The target is coenzyme PQQ synthesis protein D (PqqD), from bacteria.

Target sequence: MNIMVKDKIDKSIVTKRKFRLKHGLITERIEGSLTVFNGENSEIITFNRTAEEIFRKIKSGWTVIQIARYLCRKYKASEEIMVEDIRELIRPLIDKKILL

Starting binder sequence: SSFFGGGSSENGIEFIPLDARAVARLAERLIARFPEPERRRATEESSRKLEEAARLTASKDPAARARGRKLMAEVIESLERRLRELQ

The two are predicted to dock like this:
Amino acid sequence: MNIMVKDKIDKSIVTKRKFRLKHGLITERIEGSLTVFNGENSEIITFNRTAEEIFRKIKSGWTVIQIARYLCRKYKASEEIMVEDIRELIRPLIDKKILL
Amino acid sequence: SSFFGGGSSENGIEFIPLDARAVARLAERLIARFPEPERRRATEESSRKLEEAARLTASKDPAARARGRKLMAEVIESLERRLRELQ
């Protein structure tokens, strides 16, 4: 059983890690929203505009800290807060093994 | 309470369980990218299979519901594969 091992999640490792996408995901834009079909988990995943931007940068090889720094220039927020918000946003994707 | 969107409710990732209606909309988007000669056949095939999947997922039998979900996934995966081959 692969529970998200909370004692083994290193915040530093997650923020500097380059993720890869699970194979077999099907992506399409439906009614303005990025939509991802995950047949293995029997789910459809939708992203709002900001979540889509983050997801696309992860697909392009950006780490969480790189995305956070980019978004901090875009918004008036601390890097530390932005990193935490991004980690919380993508945590379900990691838990469901959509991001590897 | 999320940072994204300056406190706007526009942020987030939503997980939606697979159902025949959502799958039909996704199938329509994929088929719209097919060359015109293939669209009618793909629409007919996917519609027939998704109607069967809808009946299976409405069943009181858990095995039938699982078959219905598998059929939905197969429809989408087949359409995506065919689209890649056509391009």

All structures and binding outcomes described here are computed predictions, not measurements.

The R33→I variant of the binder is predicted to engage the target less strongly than the starting design, which remains the current lead. R33, in the binder's first helix, forms a salt bridge with the target's E28. Isoleucine cannot pair with that acid, and the complex is no longer modelled with confidence, suggesting that the charge pair matters.

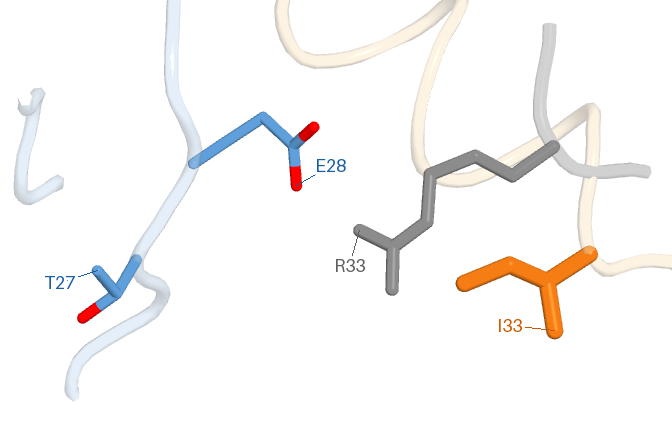
R33→I near target T27 and E28, with the old side chain gray, the new one orange and target residues blue. These views use one predicted model apiece and draw its polar contacts as dashes; some don't hold up in repeat predictions, and the text doesn't count them.

The binder bearing F15→N/I76→S/E80→D is expected to bind less tightly than the current lead. F15, on the binder's strand, rests against target E43, I45, P92, L93 and K96, while I76 and E80 in the third helix meet target F37 and I26, respectively. No reliable binding mode emerges. Smaller, polar replacements probably cover these largely hydrophobic surfaces poorly, though their effects cannot be separated.

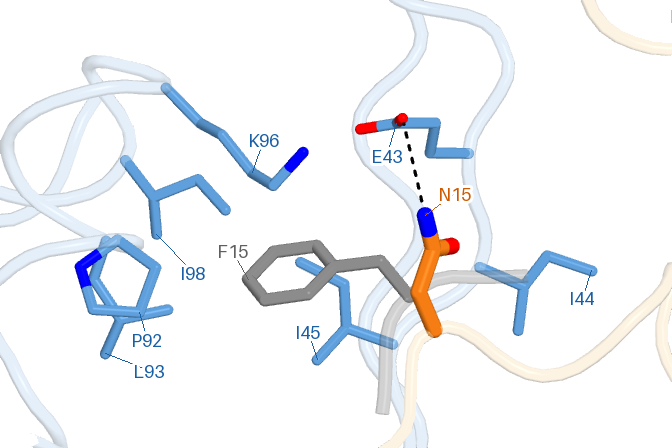
F15→N with target E43, I45, P92, L93 and K96.

E14→L: no appreciable change in predicted binding, so it is not kept. Both residues hydrogen-bond to target T46 backbone to backbone, a strand pairing that needs no particular side chain.

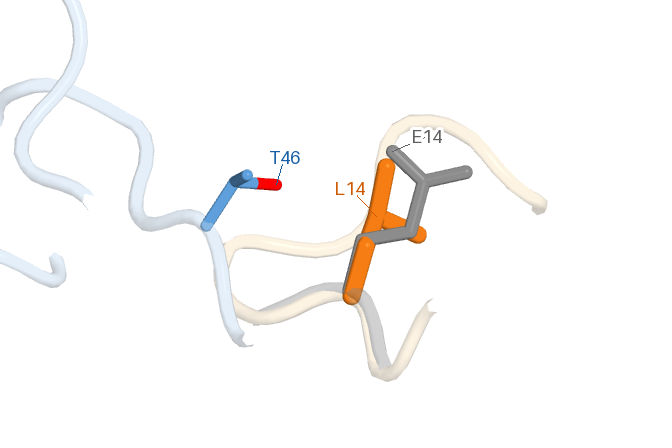
E14→L beside target T46.

The I13→V/E14→Q/A73→R variant is predicted to engage the target more strongly than the current lead. On the strand, V13 keeps isoleucine's contacts with target F47 and L89 but loses L93, and Q14 preserves the backbone bond to T46. In the third helix, A73 only grazes target F37 and G39, whereas the longer arginine lies against both. That reach is a plausible source of the gain, but no mutation is isolated. All three are carried forward.

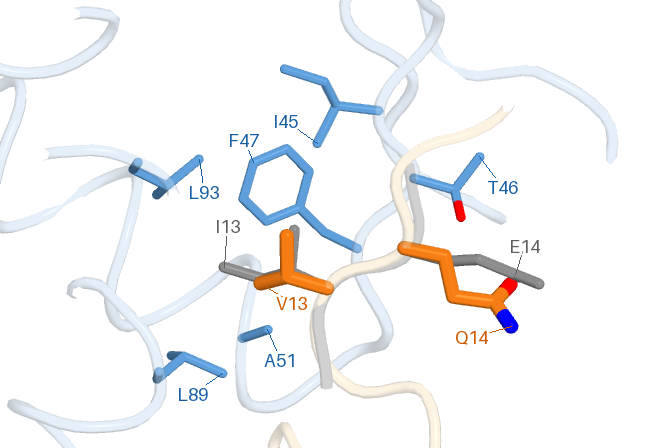
I13→V/E14→Q with target T46, F47, L89 and L93.

The binder bearing I16→Y is modelled to bind about as tightly as the current lead. This strand position keeps its backbone bond to target I44, and the ring adds contact with T46. The extra contact brings no evident benefit, and I16 stays.

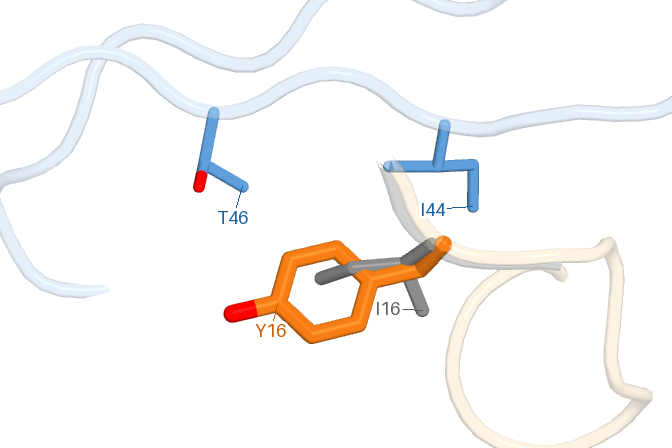
I16→Y beside target I44 and T46.

S8→L/Q14→Y/A53→D: a worse binder by prediction, and not adopted. Positions 8, in a loop, and 53, in the second helix, make no lasting target contact before or after, and Y14 retains the backbone bond to target T46. Elsewhere, binder F4 loses target M82 and I86, and binder L18 loses target E43. The effect may be indirect, since the mutated residues' own contacts do not explain it.

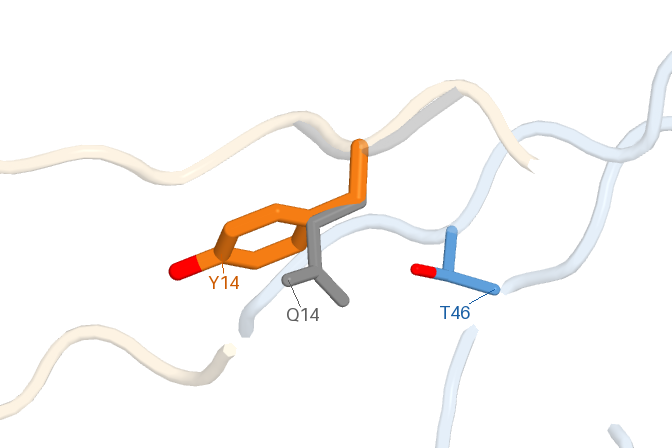
Q14→Y beside target T46.

The F15→I variant is expected to engage the target about as strongly as the current lead, which is retained. Isoleucine holds target E43, I45 and P92 but gives up the ring's contacts with L93, K96 and I98. Binder V13 picks up L93, and binder N11 gains a backbone hydrogen bond to target N48, which may compensate.

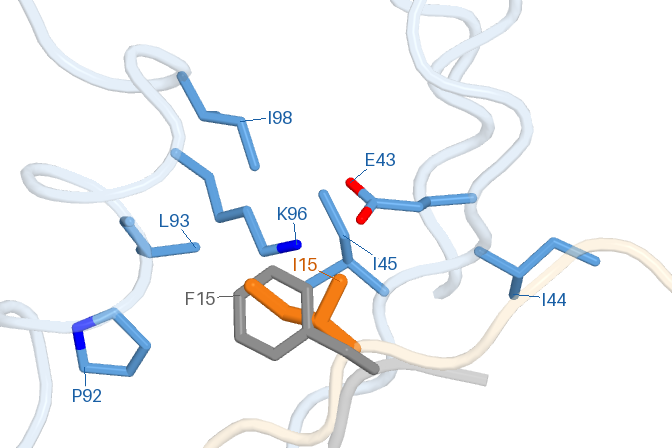
F15→I with target E43, I45, P92, L93, K96 and I98.

The binder bearing S1→R/G12→N/F15→Q is predicted to bind far less tightly than the current lead. In the lead, S1 makes no persistent contact, the loop residue G12 shares a backbone bond with target N48, and F15 covers the patch around target I45 and L93. The variant cannot be placed confidently. A polar amide on that oily patch is a likely problem, although the other mutations may contribute.

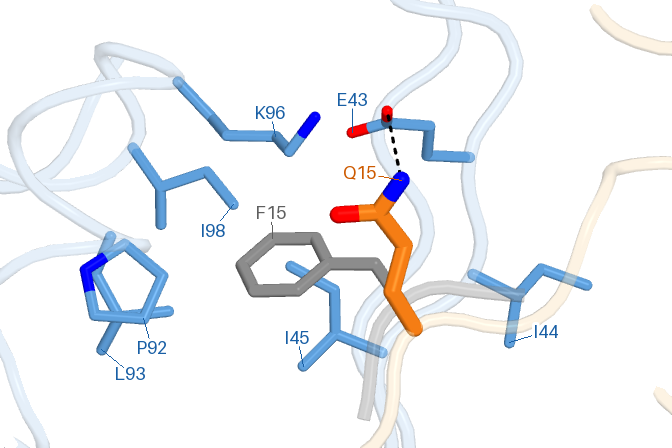
F15→Q with target E43, I45, P92, L93, K96 and I98.

L26→Y: a better binder by prediction. In the first helix, leucine contacts target E28, I30 and F37. Tyrosine keeps these and extends to T35, while binder L83 and R84 gain contacts with target I26 and G24, respectively. The broad ring with its polar tip appears to suit this mixed polar and hydrophobic face, and Y26 joins the current lead.

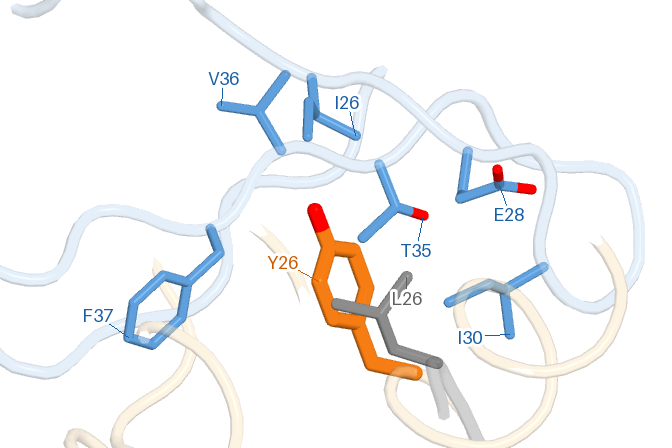
L26→Y with target E28, I30, T35 and F37.

The F15→I/L18→Y/Y26→T variant is predicted to engage the target much less strongly than the current lead, and its position on the target is uncertain. L18, in the loop after the strand, normally nestles against target F37, S42, E43 and I44. Since F15→I alone was tolerated in an earlier lead, suspicion falls on crowding at 18 or the loss of the ring at 26, but neither is established.

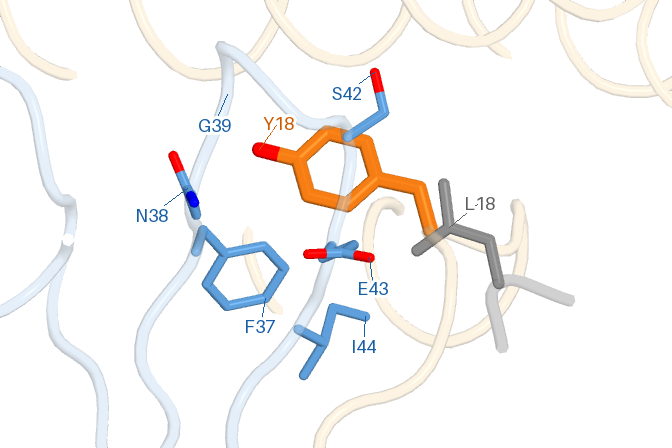
L18→Y with target F37, S42, E43 and I44.

The binder bearing F3→R/Q14→H/F15→L is expected to bind far less tightly than the current lead, with no dependable model of the complex. F3, in the N-terminal loop, lies against target T50, Y75, M82 and D85. The design replaces this ring with a charge, alters the strand residue paired with target T46 and removes the ring at 15, so the loss cannot be assigned to one site.

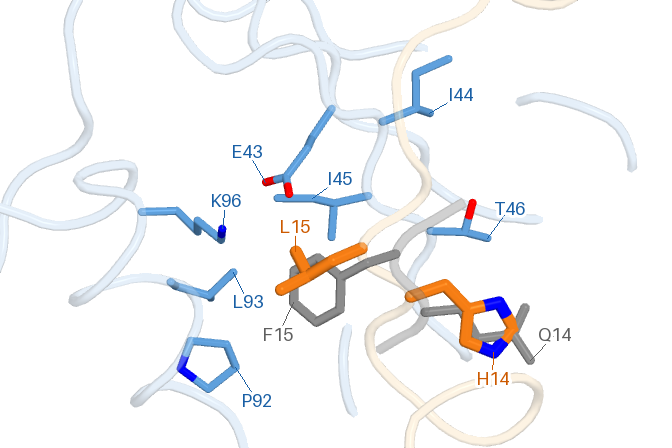
Q14→H/F15→L with target I45, T46, P92, L93 and K96.

F15→K: a much worse binder by prediction, lacking any well-defined placement. Lysine brings a positive charge to where the ring meets target I45, P92 and L93, close to the target's own K96. This single mutation suggests that the patch needs a nonpolar partner, despite the nearby acid E43.

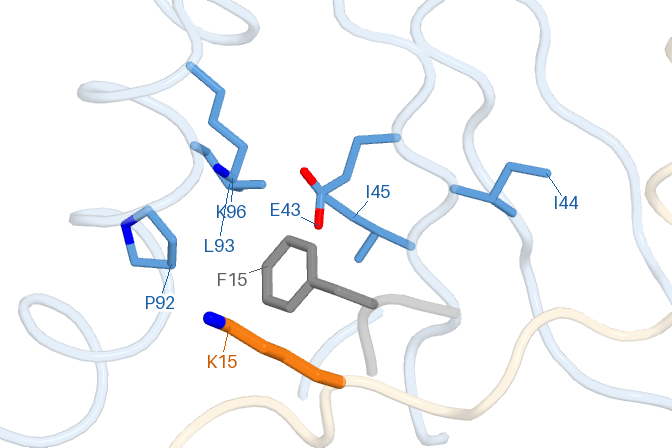
F15→K with target E43, I45, P92, L93 and K96.

The I76→L variant is predicted to engage the target much more strongly than the current lead. Both isomers touch target F37, so the visible differences lie elsewhere. Binder Y26 gains a hydrogen bond to the backbone of F37, binder E77 meets that residue as R73 leaves it, and binder R25 settles against target E31. Leucine favors helices more than isoleucine does and may seat the third helix better, though the contacts do not fully explain so large a gain. L76 is carried forward.

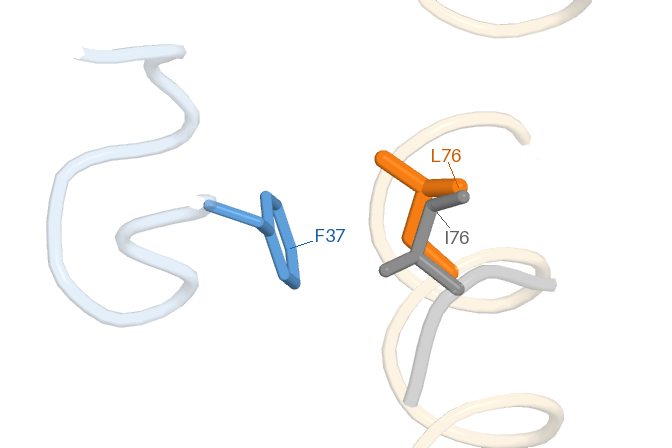
I76→L beside target F37.

The binder bearing L18→A is modelled to bind far less tightly than the current lead. Alanine still neighbors target F37, S42, E43 and I44 and keeps the backbone bond to S42, but a methyl group presumably fills much less of the space. Binder E77 and E80 also lose target F37, and the salt bridge from binder R29 to target E28 breaks. L18 stays.

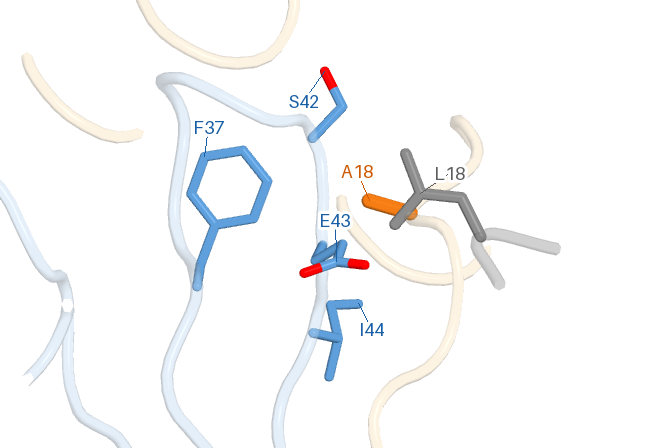
L18→A with target F37, S42, E43 and I44.

Y26→R: a much worse binder by prediction. In the current lead, tyrosine hydrogen-bonds to the backbones of target I26 and F37 and lies against E28, I30, T35 and F37. With arginine, no trustworthy arrangement is found. It could in principle pair with E28, but the site seems to need the hydrophobic surface that tyrosine and leucine offer.

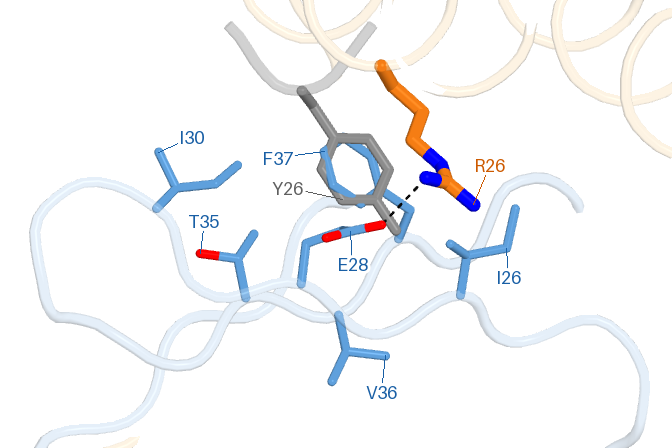
Y26→R with target I26, E28, I30, T35 and F37.

The G12→S variant is expected to engage the target about as strongly as the current lead. The backbone bond to target N48 persists, and serine adds no contact. A small side chain apparently fits without helping, so G12 remains.

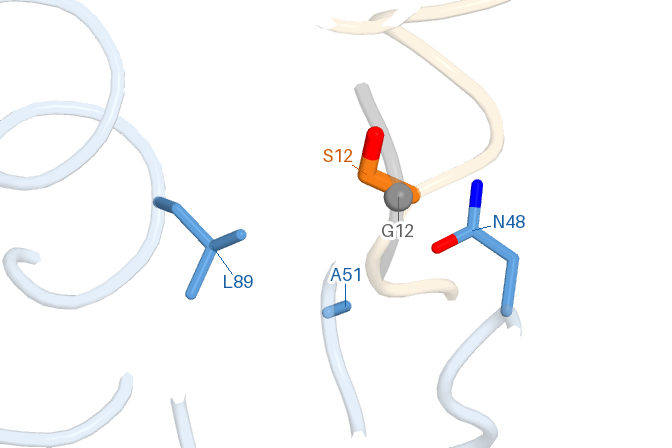
G12→S with target N48, A51 and L89.

The binder bearing F3→Y/V13→K/Q14→Y is predicted to bind far less tightly than the current lead, and it shifts on the target. Y3 keeps target Y75 and M82 and adds A77, but loses D85. K13 trades valine's contacts with target F47 and L89 for salt bridges to D85 and E88. The strand slips, with Y14 pairing to target N48 instead of T46 and I16 pairing to T46, while binder F4 loses target I86 and L89. The new charge pairs seem a poor exchange for the original hydrophobic fit.

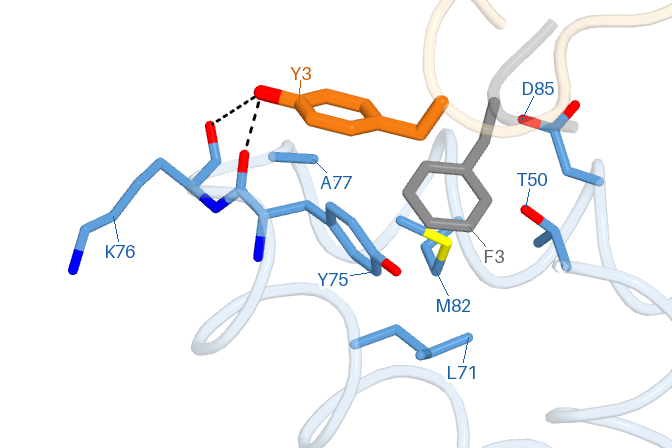
F3→Y with target Y75, A77, M82 and D85.

F15→L: a much worse binder by prediction. Leucine retains target I45 and K96 but loses E43, P92 and L93, and binder L18 loses its backbone bond to target S42. Hydrophobicity alone is apparently not enough. Isoleucine may have fared better because its β-branched shape suits a strand, although it was tested in an earlier lead.

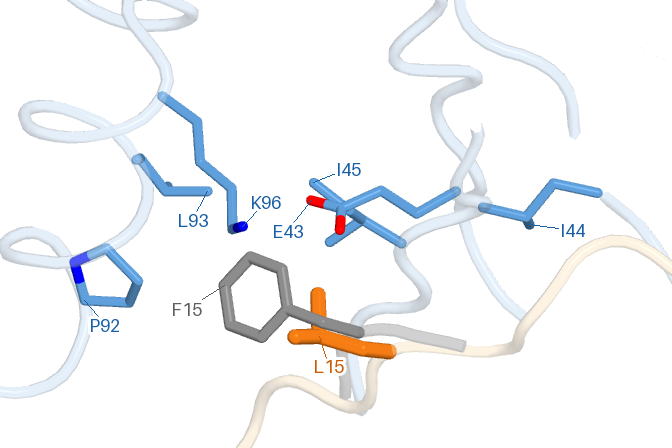
F15→L with target E43, I45, P92, L93 and K96.

The best design overall carries I13→V/E14→Q/L26→Y/A73→R/I76→L. It has a confidently modelled interface and is predicted to bind much more strongly than the starting design.

Final binder sequence: SSFFGGGSSENGVQFIPLDARAVARYAERLIARFPEPERRRATEESSRKLEEAARLTASKDPAARARGRKLMREVLESLERRLRELQ

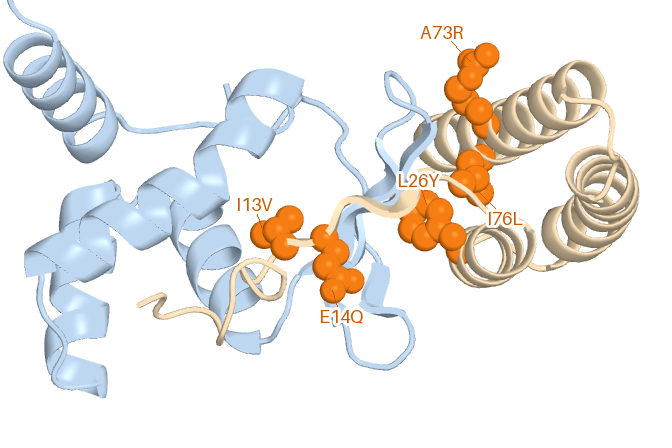
The final complex, with the target pale blue, the binder pale orange and side chains that differ from the start shown as orange spheres.

For PqqD, the predictions favor a binder whose residues 12, 14, 16 and 18 pair through their backbones with target N48, T46, I44 and S42. The side chains at 12, 14 and 16 allow some variation. Hydrophobic residues flank this pairing: F3 and F4 against the target's helices around Y75, M82 and I86, valine or isoleucine at 13 against F47 and L89, and phenylalanine at 15 over I45, P92 and L93, with isoleucine a possible substitute.

Around target F37, the predictions favor leucine at binder positions 18 and 76 and tyrosine at 26, which offers both a ring and a hydrogen bond. Arginines at 25, 29 and 33 complement target E31 and E28, and R73 reaches G39 and S42, although its own benefit is untested. They argue against lysine or leucine at 15, arginine at 26, shrinking L18, removing the charge at 33, and combinations that pull the strand out of register.